Researcher: A lysine on a beta strand, the first of an adjacent pair, stands out at this site on a bacterial NIPSNAP family protein. The binder is an antibody Fv, numbered sequentially along each chain.

Target: MTHLLRKTLLGCGILSLILSFQTSQANAEEKATRFFEIRTYTTHPGKLDALHARFRDHTNRIFKKHGMQLVGYWTPTDEALKNNTLVYILAYKDQAARKKAWDAFRNDPDWKKAFQASREDGPIVKKVDSKFLTPTDYSPIK

Starting design: VH: QVQLVQSGAEVKKPGASVKVSCKASGYTFTSYAINWVRQAPGQGLEWMGEITPDFGDTYYDEKFQGRVTMTRDTSISTAYMELSRLRSDDTAVYYCARDDVSLLTTADYWGQGTTVTVSS VL: DIQMTQSPSFLSASVGDRVTITCRASQSVKNYLAWYQQKPEKAPKRLIYKASSLDSGVPSRFSGSGSGTEFTLTISSLQPEDFATYYCQQYGKAPWTFGQGTKLEIK

Folding the sequences together gives this model.
Amino acid sequence: MTHLLRKTLLGCGILSLILSFQTSQANAEEKATRFFEIRTYTTHPGKLDALHARFRDHTNRIFKKHGMQLVGYWTPTDEALKNNTLVYILAYKDQAARKKAWDAFRNDPDWKKAFQASREDGPIVKKVDSKFLTPTDYSPIK
Amino acid sequence: QVQLVQSGAEVKKPGASVKVSCKASGYTFTSYAINWVRQAPGQGLEWMGEITPDFGDTYYDEKFQGRVTMTRDTSISTAYMELSRLRSDDTAVYYCARDDVSLLTTADYWGQGTTVTVSS
Amino acid sequence: DIQMTQSPSFLSASVGDRVTITCRASQSVKNYLAWYQQKPEKAPKRLIYKASSLDSGVPSRFSGSGSGTEFTLTISSLQPEDFATYYCQQYGKAPWTFGQGTKLEIK
């Protein structure tokens, strides 16, 4: 009785530990992997500073309000690009969350006001490229 | 190959509206601004406005504000320009054009033009 | 609006001539100026951007110069196919205004 009960409890404990470990690994991988978007803006001439000001003063706050995760913002070093180009990366839980966040963002009255105000001397952005990305298993950012 | 193909010629009466289409191919349609420019007979070029990339927000020259509407259908890569309350001095060739990129390898692209004649 | 004034409005020249067309802006557009060529019944074709940068595939006899408010398009040796109307356009401040055009005829 005691020997069989200990073997049964030990077997159940080991199986429970293995299942718990597998569940924890699956959950960790699920949480560790996000959906990414790299966006490249090309501005009209002389409008890069206005674009930076709009991001600094308005866009980034409103992005965070709607659940966009800010990964980073860069300018190219190439002379042909550095005065008209902004590159940035956002992260989301998944593609559905990205769609929902952007729909909410573009309809936000705070965003509409900031967008209108930033364009008093004309349009700012003349080209947008966007790519969706998933992280590799060796990426330090997931 | 980048192409912009516009709808055919239109004849309209004063007070009517016209809607010109511009079908794009050979590039990612939503990534670039689309401009509308017109040219009256024997006259120069006149910029009317643009549809910005991504979400398609518009910016119009003030003299067309209230009469012009620029839209697009991203499912068929087509931009539209609608001009209302037409007058005889709206008689012109209407062009769509993709905006320039400051890189040496990128060319500027224009549609073939759409003639709109406004007459009584 | 920034007004763009071209000079001359009409120009007659012979094959092989050096041709100069001038464009003046009512206020500074820095170097945000383009030159276009338009042949009858055709859409405009860009020749020059950023005042002096030659577009891809444009013959080297075309050149642009200037900044601020004064700009020049030069054709160093006029060819029969250069018979067209030429427009400058500023793109420094919306609306993106054009000059009135220069019609170039070949004698």

How do they meet?

Modeller: Every structure and outcome here is a prediction, with no binding measurements behind it. That lysine is target Lys126. Heavy-chain Ala33 and Ser31 form backbone hydrogen bonds with it and with target Val128, respectively. CDR-H2 reaches from this strand to the target's helices, while the light chain meets target loop residues His44, Pro45 and Pro123. This design is our initial reference, meaning the best so far, on which each mutant is built.

Researcher: What does heavy-chain threonine 52 to tyrosine do?

Modeller: The modelled interaction gets much weaker. This CDR-H2 threonine grazes target Arg119, Pro123 and Val125. The mutant has no reliable placement, perhaps because a ring needs more room.

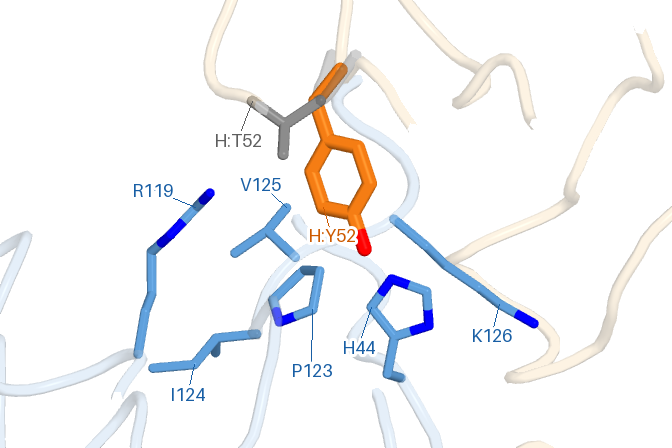
Heavy-chain threonine 52 (old side chain, gray) to tyrosine (new, orange), overlaid on the earlier pose near target Arg119, Pro123 and Val125 (blue). Throughout, dashed lines are the polar contacts of just the one model drawn; the description keeps to bonds found in a majority of the models.

Researcher: And heavy-chain aspartate 54 to proline?

Modeller: Predicted strength is about the same, so the reference stays. The CDR-H2 aspartate's salt bridge to target Arg39 and packing on Val128 disappear. New contacts, including a salt bridge from heavy-chain Asp99 to target Lys126, may compensate.

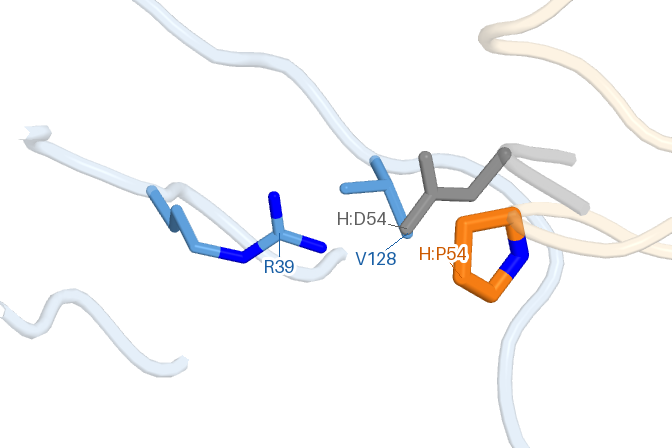
Heavy-chain aspartate 54 to proline, with target Arg39 and Val128.

Researcher: What about light-chain alanine 94 to phenylalanine?

Modeller: That makes the modelled interaction much stronger, and the mutant becomes the reference. Alanine in CDR-L3 only brushes the target loop from Asp121 to Pro123, whereas phenylalanine rests against target His44, Gly122 and Pro123. The ring probably covers surface a methyl cannot reach, although light-chain Trp96 stops packing against that histidine.

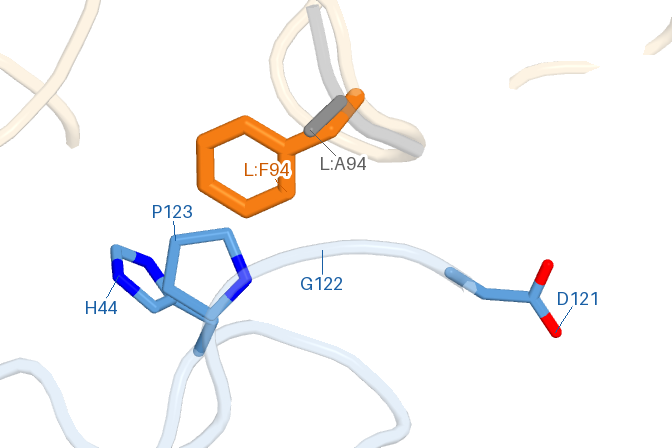
Light-chain alanine 94 to phenylalanine, with target His44, Gly122 and Pro123.

Researcher: Heavy-chain proline 53 to isoleucine, phenylalanine 55 to tryptophan and aspartate 99 to threonine?

Modeller: Together they greatly weaken the modelled interaction. In the reference, the proline lies along target residues 125 to 128, the phenylalanine against target Trp102 and Arg106, and the aspartate against target Lys126. The mutant's pose is uncertain, and no single change can be blamed.

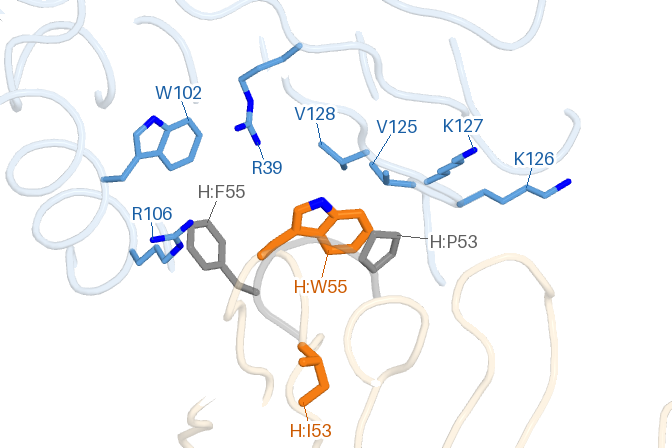
Heavy-chain proline 53 to isoleucine and phenylalanine 55 to tryptophan, with target Trp102, Arg106 and Val128.

Researcher: How does heavy-chain aspartate 54 to glutamate fare?

Modeller: The modelled interaction gets weaker. Glutamate keeps the salt bridge to target Arg39 but leaves Val128, and heavy-chain Pro53 loses its packing on target Val125, Lys126 and Lys127. The longer side chain may nudge the loop off the strand.

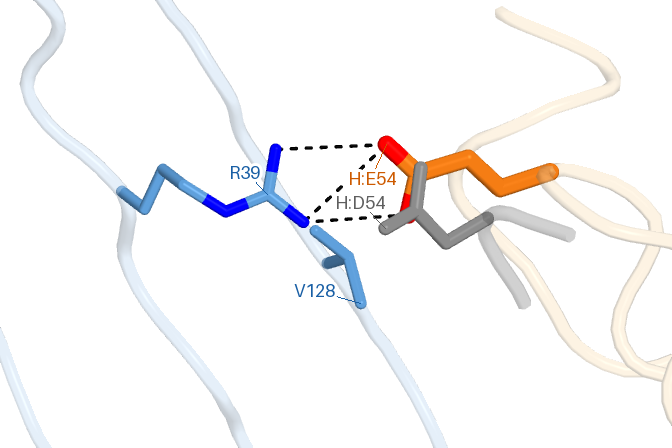
Heavy-chain aspartate 54 to glutamate, with target Arg39 and Val128.

Researcher: And heavy-chain serine 31 to tyrosine with aspartate 54 to tyrosine?

Modeller: A far weaker modelled interaction results, with no dependable pose. Both original residues contact target Val128, so the rings might crowd the strand, but their effects cannot be separated.

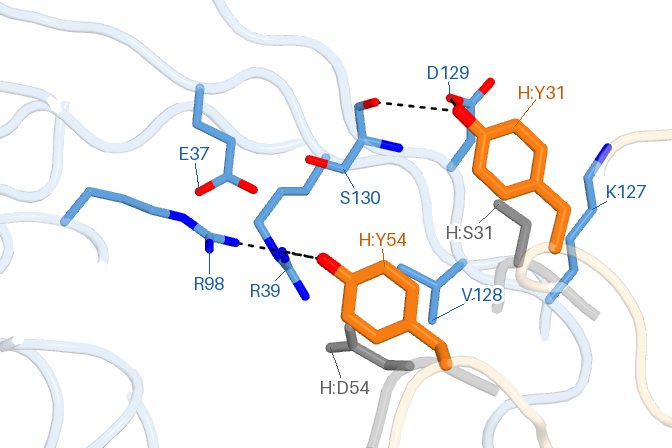
Heavy-chain serine 31 and aspartate 54 to tyrosine, with target Arg39 and Val128.

Researcher: Light-chain tyrosine 32 to proline with glycine 92 to aspartate?

Modeller: The modelled interaction weakens sharply. The CDR-L1 tyrosine lies against target Pro45, which the CDR-L3 glycine just reaches. The mutant cannot be placed reliably, so lost ring packing and altered loop shape are only possible explanations.

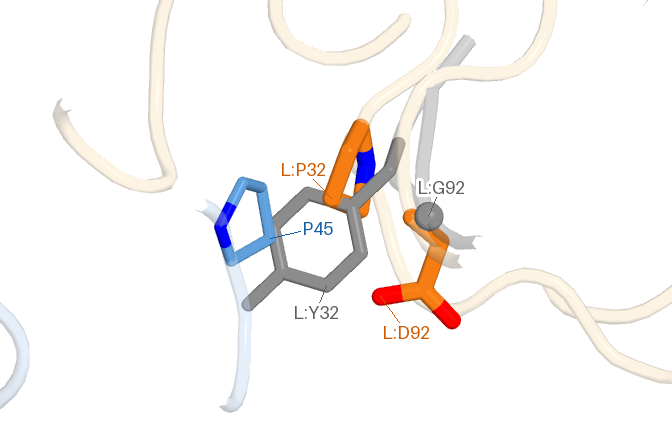
Light-chain tyrosine 32 to proline and glycine 92 to aspartate, overlaid on the earlier pose beside target Pro45.

Researcher: What of heavy-chain valine 101 to glutamine with light-chain tyrosine 32 to methionine?

Modeller: This pair leaves the modelled interaction much weaker. The CDR-H3 valine leans on target Lys127, while glutamine finds no lasting partner, and heavy-chain Asp100 loses its backbone hydrogen bond to target Lys126. Methionine still meets target Pro45, though either change could contribute.

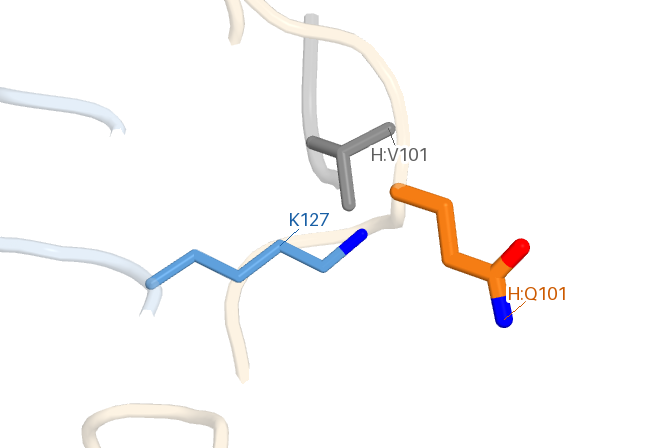
Heavy-chain valine 101 to glutamine, with target Lys127.

Researcher: Heavy-chain alanine 33 to proline and leucine 103 to arginine, plus light-chain phenylalanine 94 to glycine?

Modeller: The modelled interaction becomes far weaker, and the pose is unresolved. Proline lacks the amide hydrogen that alanine can offer target Lys126, arginine brings positive charge near that lysine, and glycine removes the ring against target His44 and Pro123. Any of these could matter.

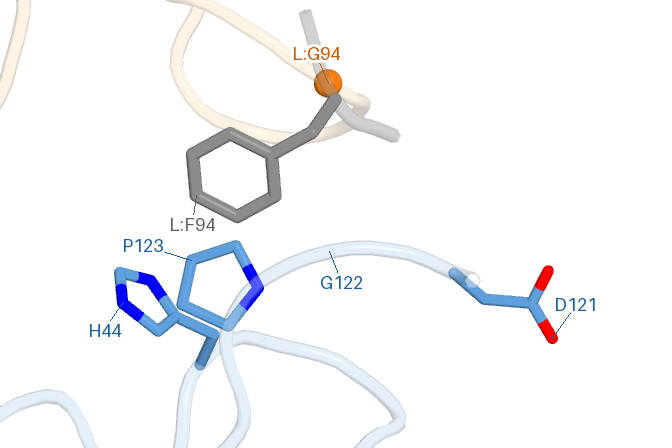
Light-chain phenylalanine 94 to glycine, with target His44, Gly122 and Pro123.

Researcher: How about heavy-chain tyrosine 32 to aspartate with serine 102 to tyrosine?

Modeller: They weaken the modelled interaction greatly. The CDR-H1 tyrosine both hydrogen-bonds to and lies against target Lys127, while the serine has no stable contact. Aspartate may be a poor substitute for that packing, but the mutant has no trustworthy pose to show it.

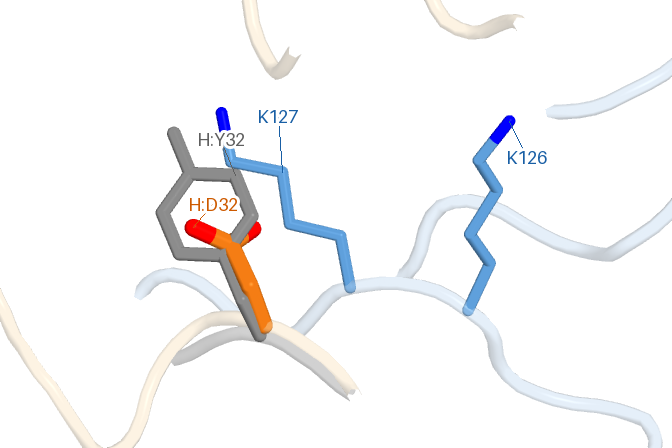
Heavy-chain tyrosine 32 to aspartate, with target Lys126 and Lys127.

Researcher: Heavy-chain tyrosine 59 to leucine, with light-chain tyrosine 32 to phenylalanine and tyrosine 91 to arginine?

Modeller: The modelled interaction is much weaker. The heavy-chain tyrosine covers target Arg119, Gly122 and Pro123, and the light-chain pair meets target Pro45. Aromatic faces suit proline rings, so losing some may be costly, although the mutant's arrangement is unclear.

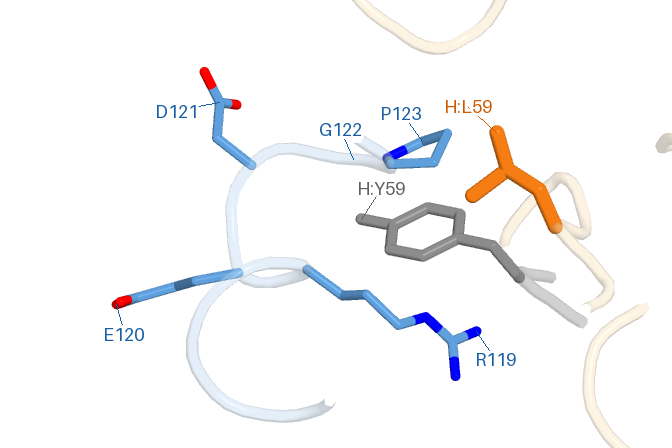
Heavy-chain tyrosine 59 to leucine, with target Arg119, Gly122 and Pro123.

Researcher: And heavy-chain tyrosine 32 to glutamine, threonine 52 to tryptophan and aspartate 57 to valine?

Modeller: These give a far weaker modelled interaction. Glutamine lets go of target Lys127. Tryptophan trades the current reference's hydrogen bond to target Arg119 for packing on Lys126 and Lys127, and valine keeps target Phe115 but gives up a salt bridge to Arg106. Despite new contacts elsewhere, heavy-chain Ser31 and Ala33 lose their backbone bonds to the strand, plausibly a major cost.

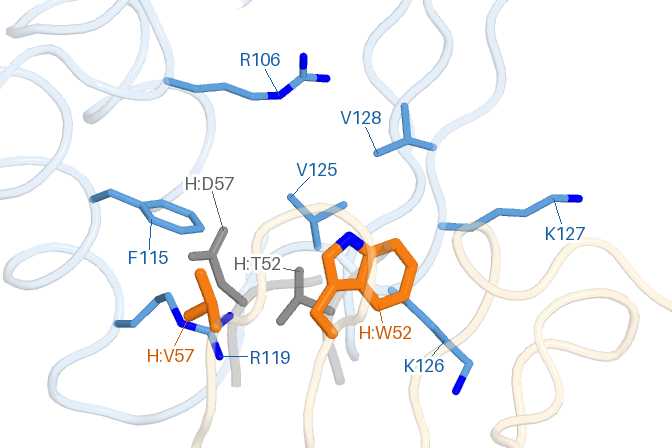
Heavy-chain threonine 52 to tryptophan and aspartate 57 to valine, with target Arg106, Phe115, Arg119 and Lys126.

Researcher: Heavy-chain threonine 52 to serine with leucine 103 to proline?

Modeller: The modelled interaction gets stronger, and both changes enter the reference. Serine retains the hydrogen bond to target Arg119 with less bulk. Where leucine only skims target Lys126, proline settles against target Leu81 and Asn84, perhaps by reshaping CDR-H3. Heavy-chain Asp99 gains a salt bridge to target Lys126, while heavy-chain Asp100 and Val101 loosen their hold on the lysines. Neither change earns the credit alone.

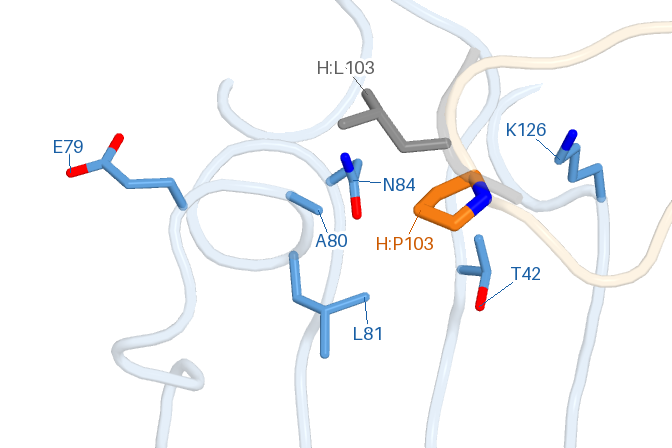
Heavy-chain leucine 103 to proline, with target Leu81, Asn84 and Lys126.

Researcher: What about heavy-chain valine 101 to aspartate and threonine 105 to serine, with light-chain lysine 30 to serine?

Modeller: They strengthen the modelled interaction, making this mutant the reference. Aspartate turns a glancing contact with target Lys127 into a salt bridge. Heavy-chain Ser105 keeps the backbone hydrogen bond to target Lys126, and heavy-chain Pro103 gains target Ala80. The light-chain position has no persistent contact either way. Charge pairing is a plausible cause, but it is not isolated.

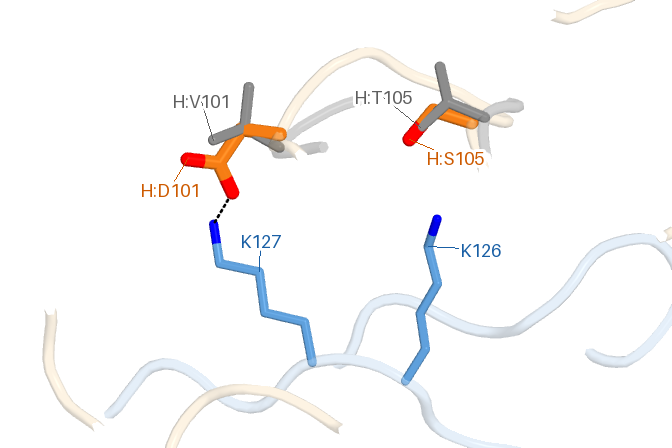
Heavy-chain valine 101 to aspartate and threonine 105 to serine, with target Lys126 and Lys127.

Researcher: And heavy-chain glutamate 50 to serine?

Modeller: The modelled interaction gets much weaker. This CDR-H2 glutamate hydrogen-bonds to target His44 and presses against Pro123. Serine, apparently too short, loses the bond and hardly reaches the proline. Extra packing by heavy-chain Phe55 on target Trp111 and Phe115 does not make up for it.

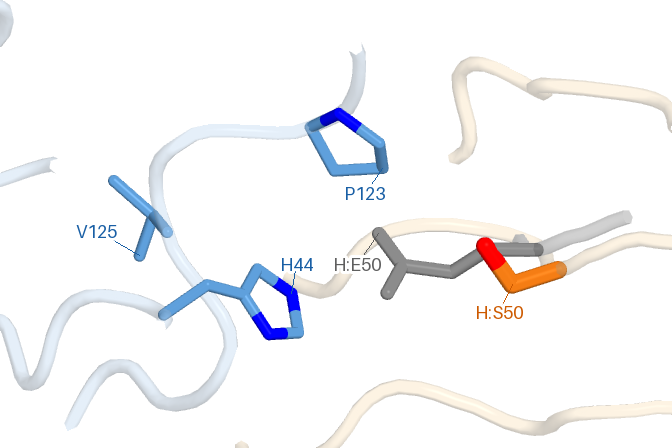
Heavy-chain glutamate 50 to serine, with target His44 and Pro123.

Researcher: Heavy-chain serine 31 to tryptophan and aspartate 57 to glutamate, with light-chain tryptophan 96 to lysine?

Modeller: The result is a far weaker modelled interaction, which the contacts do little to explain. The new tryptophan keeps the backbone pairing with target Val128, exchanging serine's additional hydrogen bond for packing on Val128 and Asp129. Glutamate still meets target Phe115, and lysine, like its predecessor, grazes target His44. Heavy-chain Pro103 loses target Ala80.

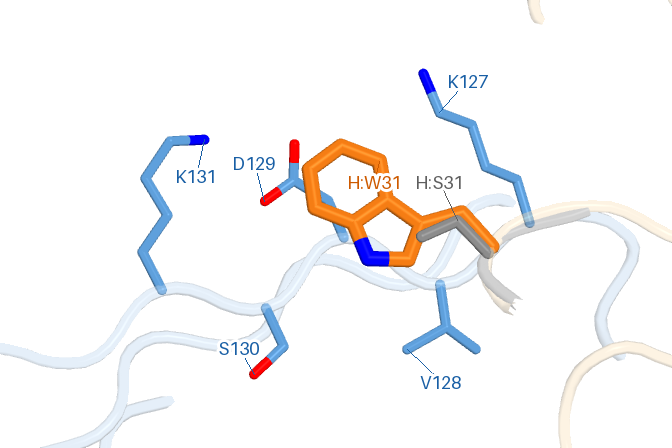
Heavy-chain serine 31 to tryptophan, with target Val128 and Asp129.

Researcher: Which design comes out best?

Modeller: The one carrying heavy-chain Ser52, Asp101, Pro103 and Ser105 with light-chain Ser30 and Phe94. Its modelled interaction is much stronger than the starting design's, and its interface is confidently predicted.

Final design: VH: QVQLVQSGAEVKKPGASVKVSCKASGYTFTSYAINWVRQAPGQGLEWMGEISPDFGDTYYDEKFQGRVTMTRDTSISTAYMELSRLRSDDTAVYYCARDDDSPLSTADYWGQGTTVTVSS VL: DIQMTQSPSFLSASVGDRVTITCRASQSVSNYLAWYQQKPEKAPKRLIYKASSLDSGVPSRFSGSGSGTEFTLTISSLQPEDFATYYCQQYGKFPWTFGQGTKLEIK

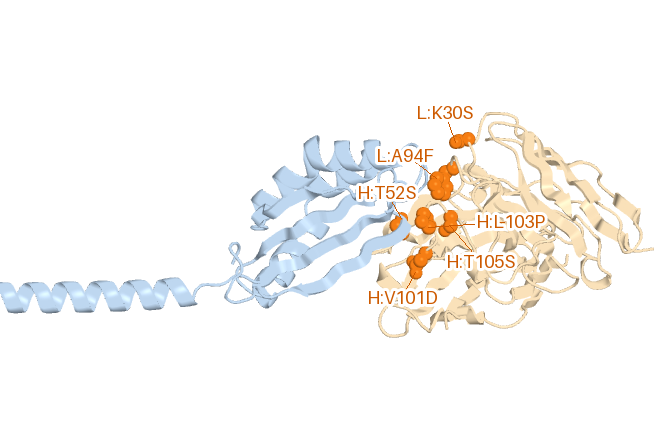
The whole final complex, with the target pale blue, the binder pale orange and side chains differing from the start as orange spheres.

Researcher: So what does this target want from a binder?

Modeller: Most clearly, the predictions favor an aromatic ring at light-chain 94 and a long hydrogen-bonding glutamate at heavy-chain 50, both facing target His44 and Pro123. Heavy-chain 52 suits a small hydroxyl side chain near target Arg119, and heavy-chain 54 accepts aspartate or proline.

Less certainly, since the changes come in groups, they favor heavy-chain Ser31 and Ala33 paired with the target strand, heavy-chain Tyr32, Asp99 and Asp101 around its lysines, and heavy-chain Pro103 by target Ala80. They also favor keeping the rings of heavy-chain Pro53, Phe55 and Tyr59, and the light-chain tyrosines beside target Pro45.

They argue against bulk at heavy-chain 52, lengthening heavy-chain 54, shortening heavy-chain 50, and gaining side-chain contacts at the expense of backbone pairing with the strand.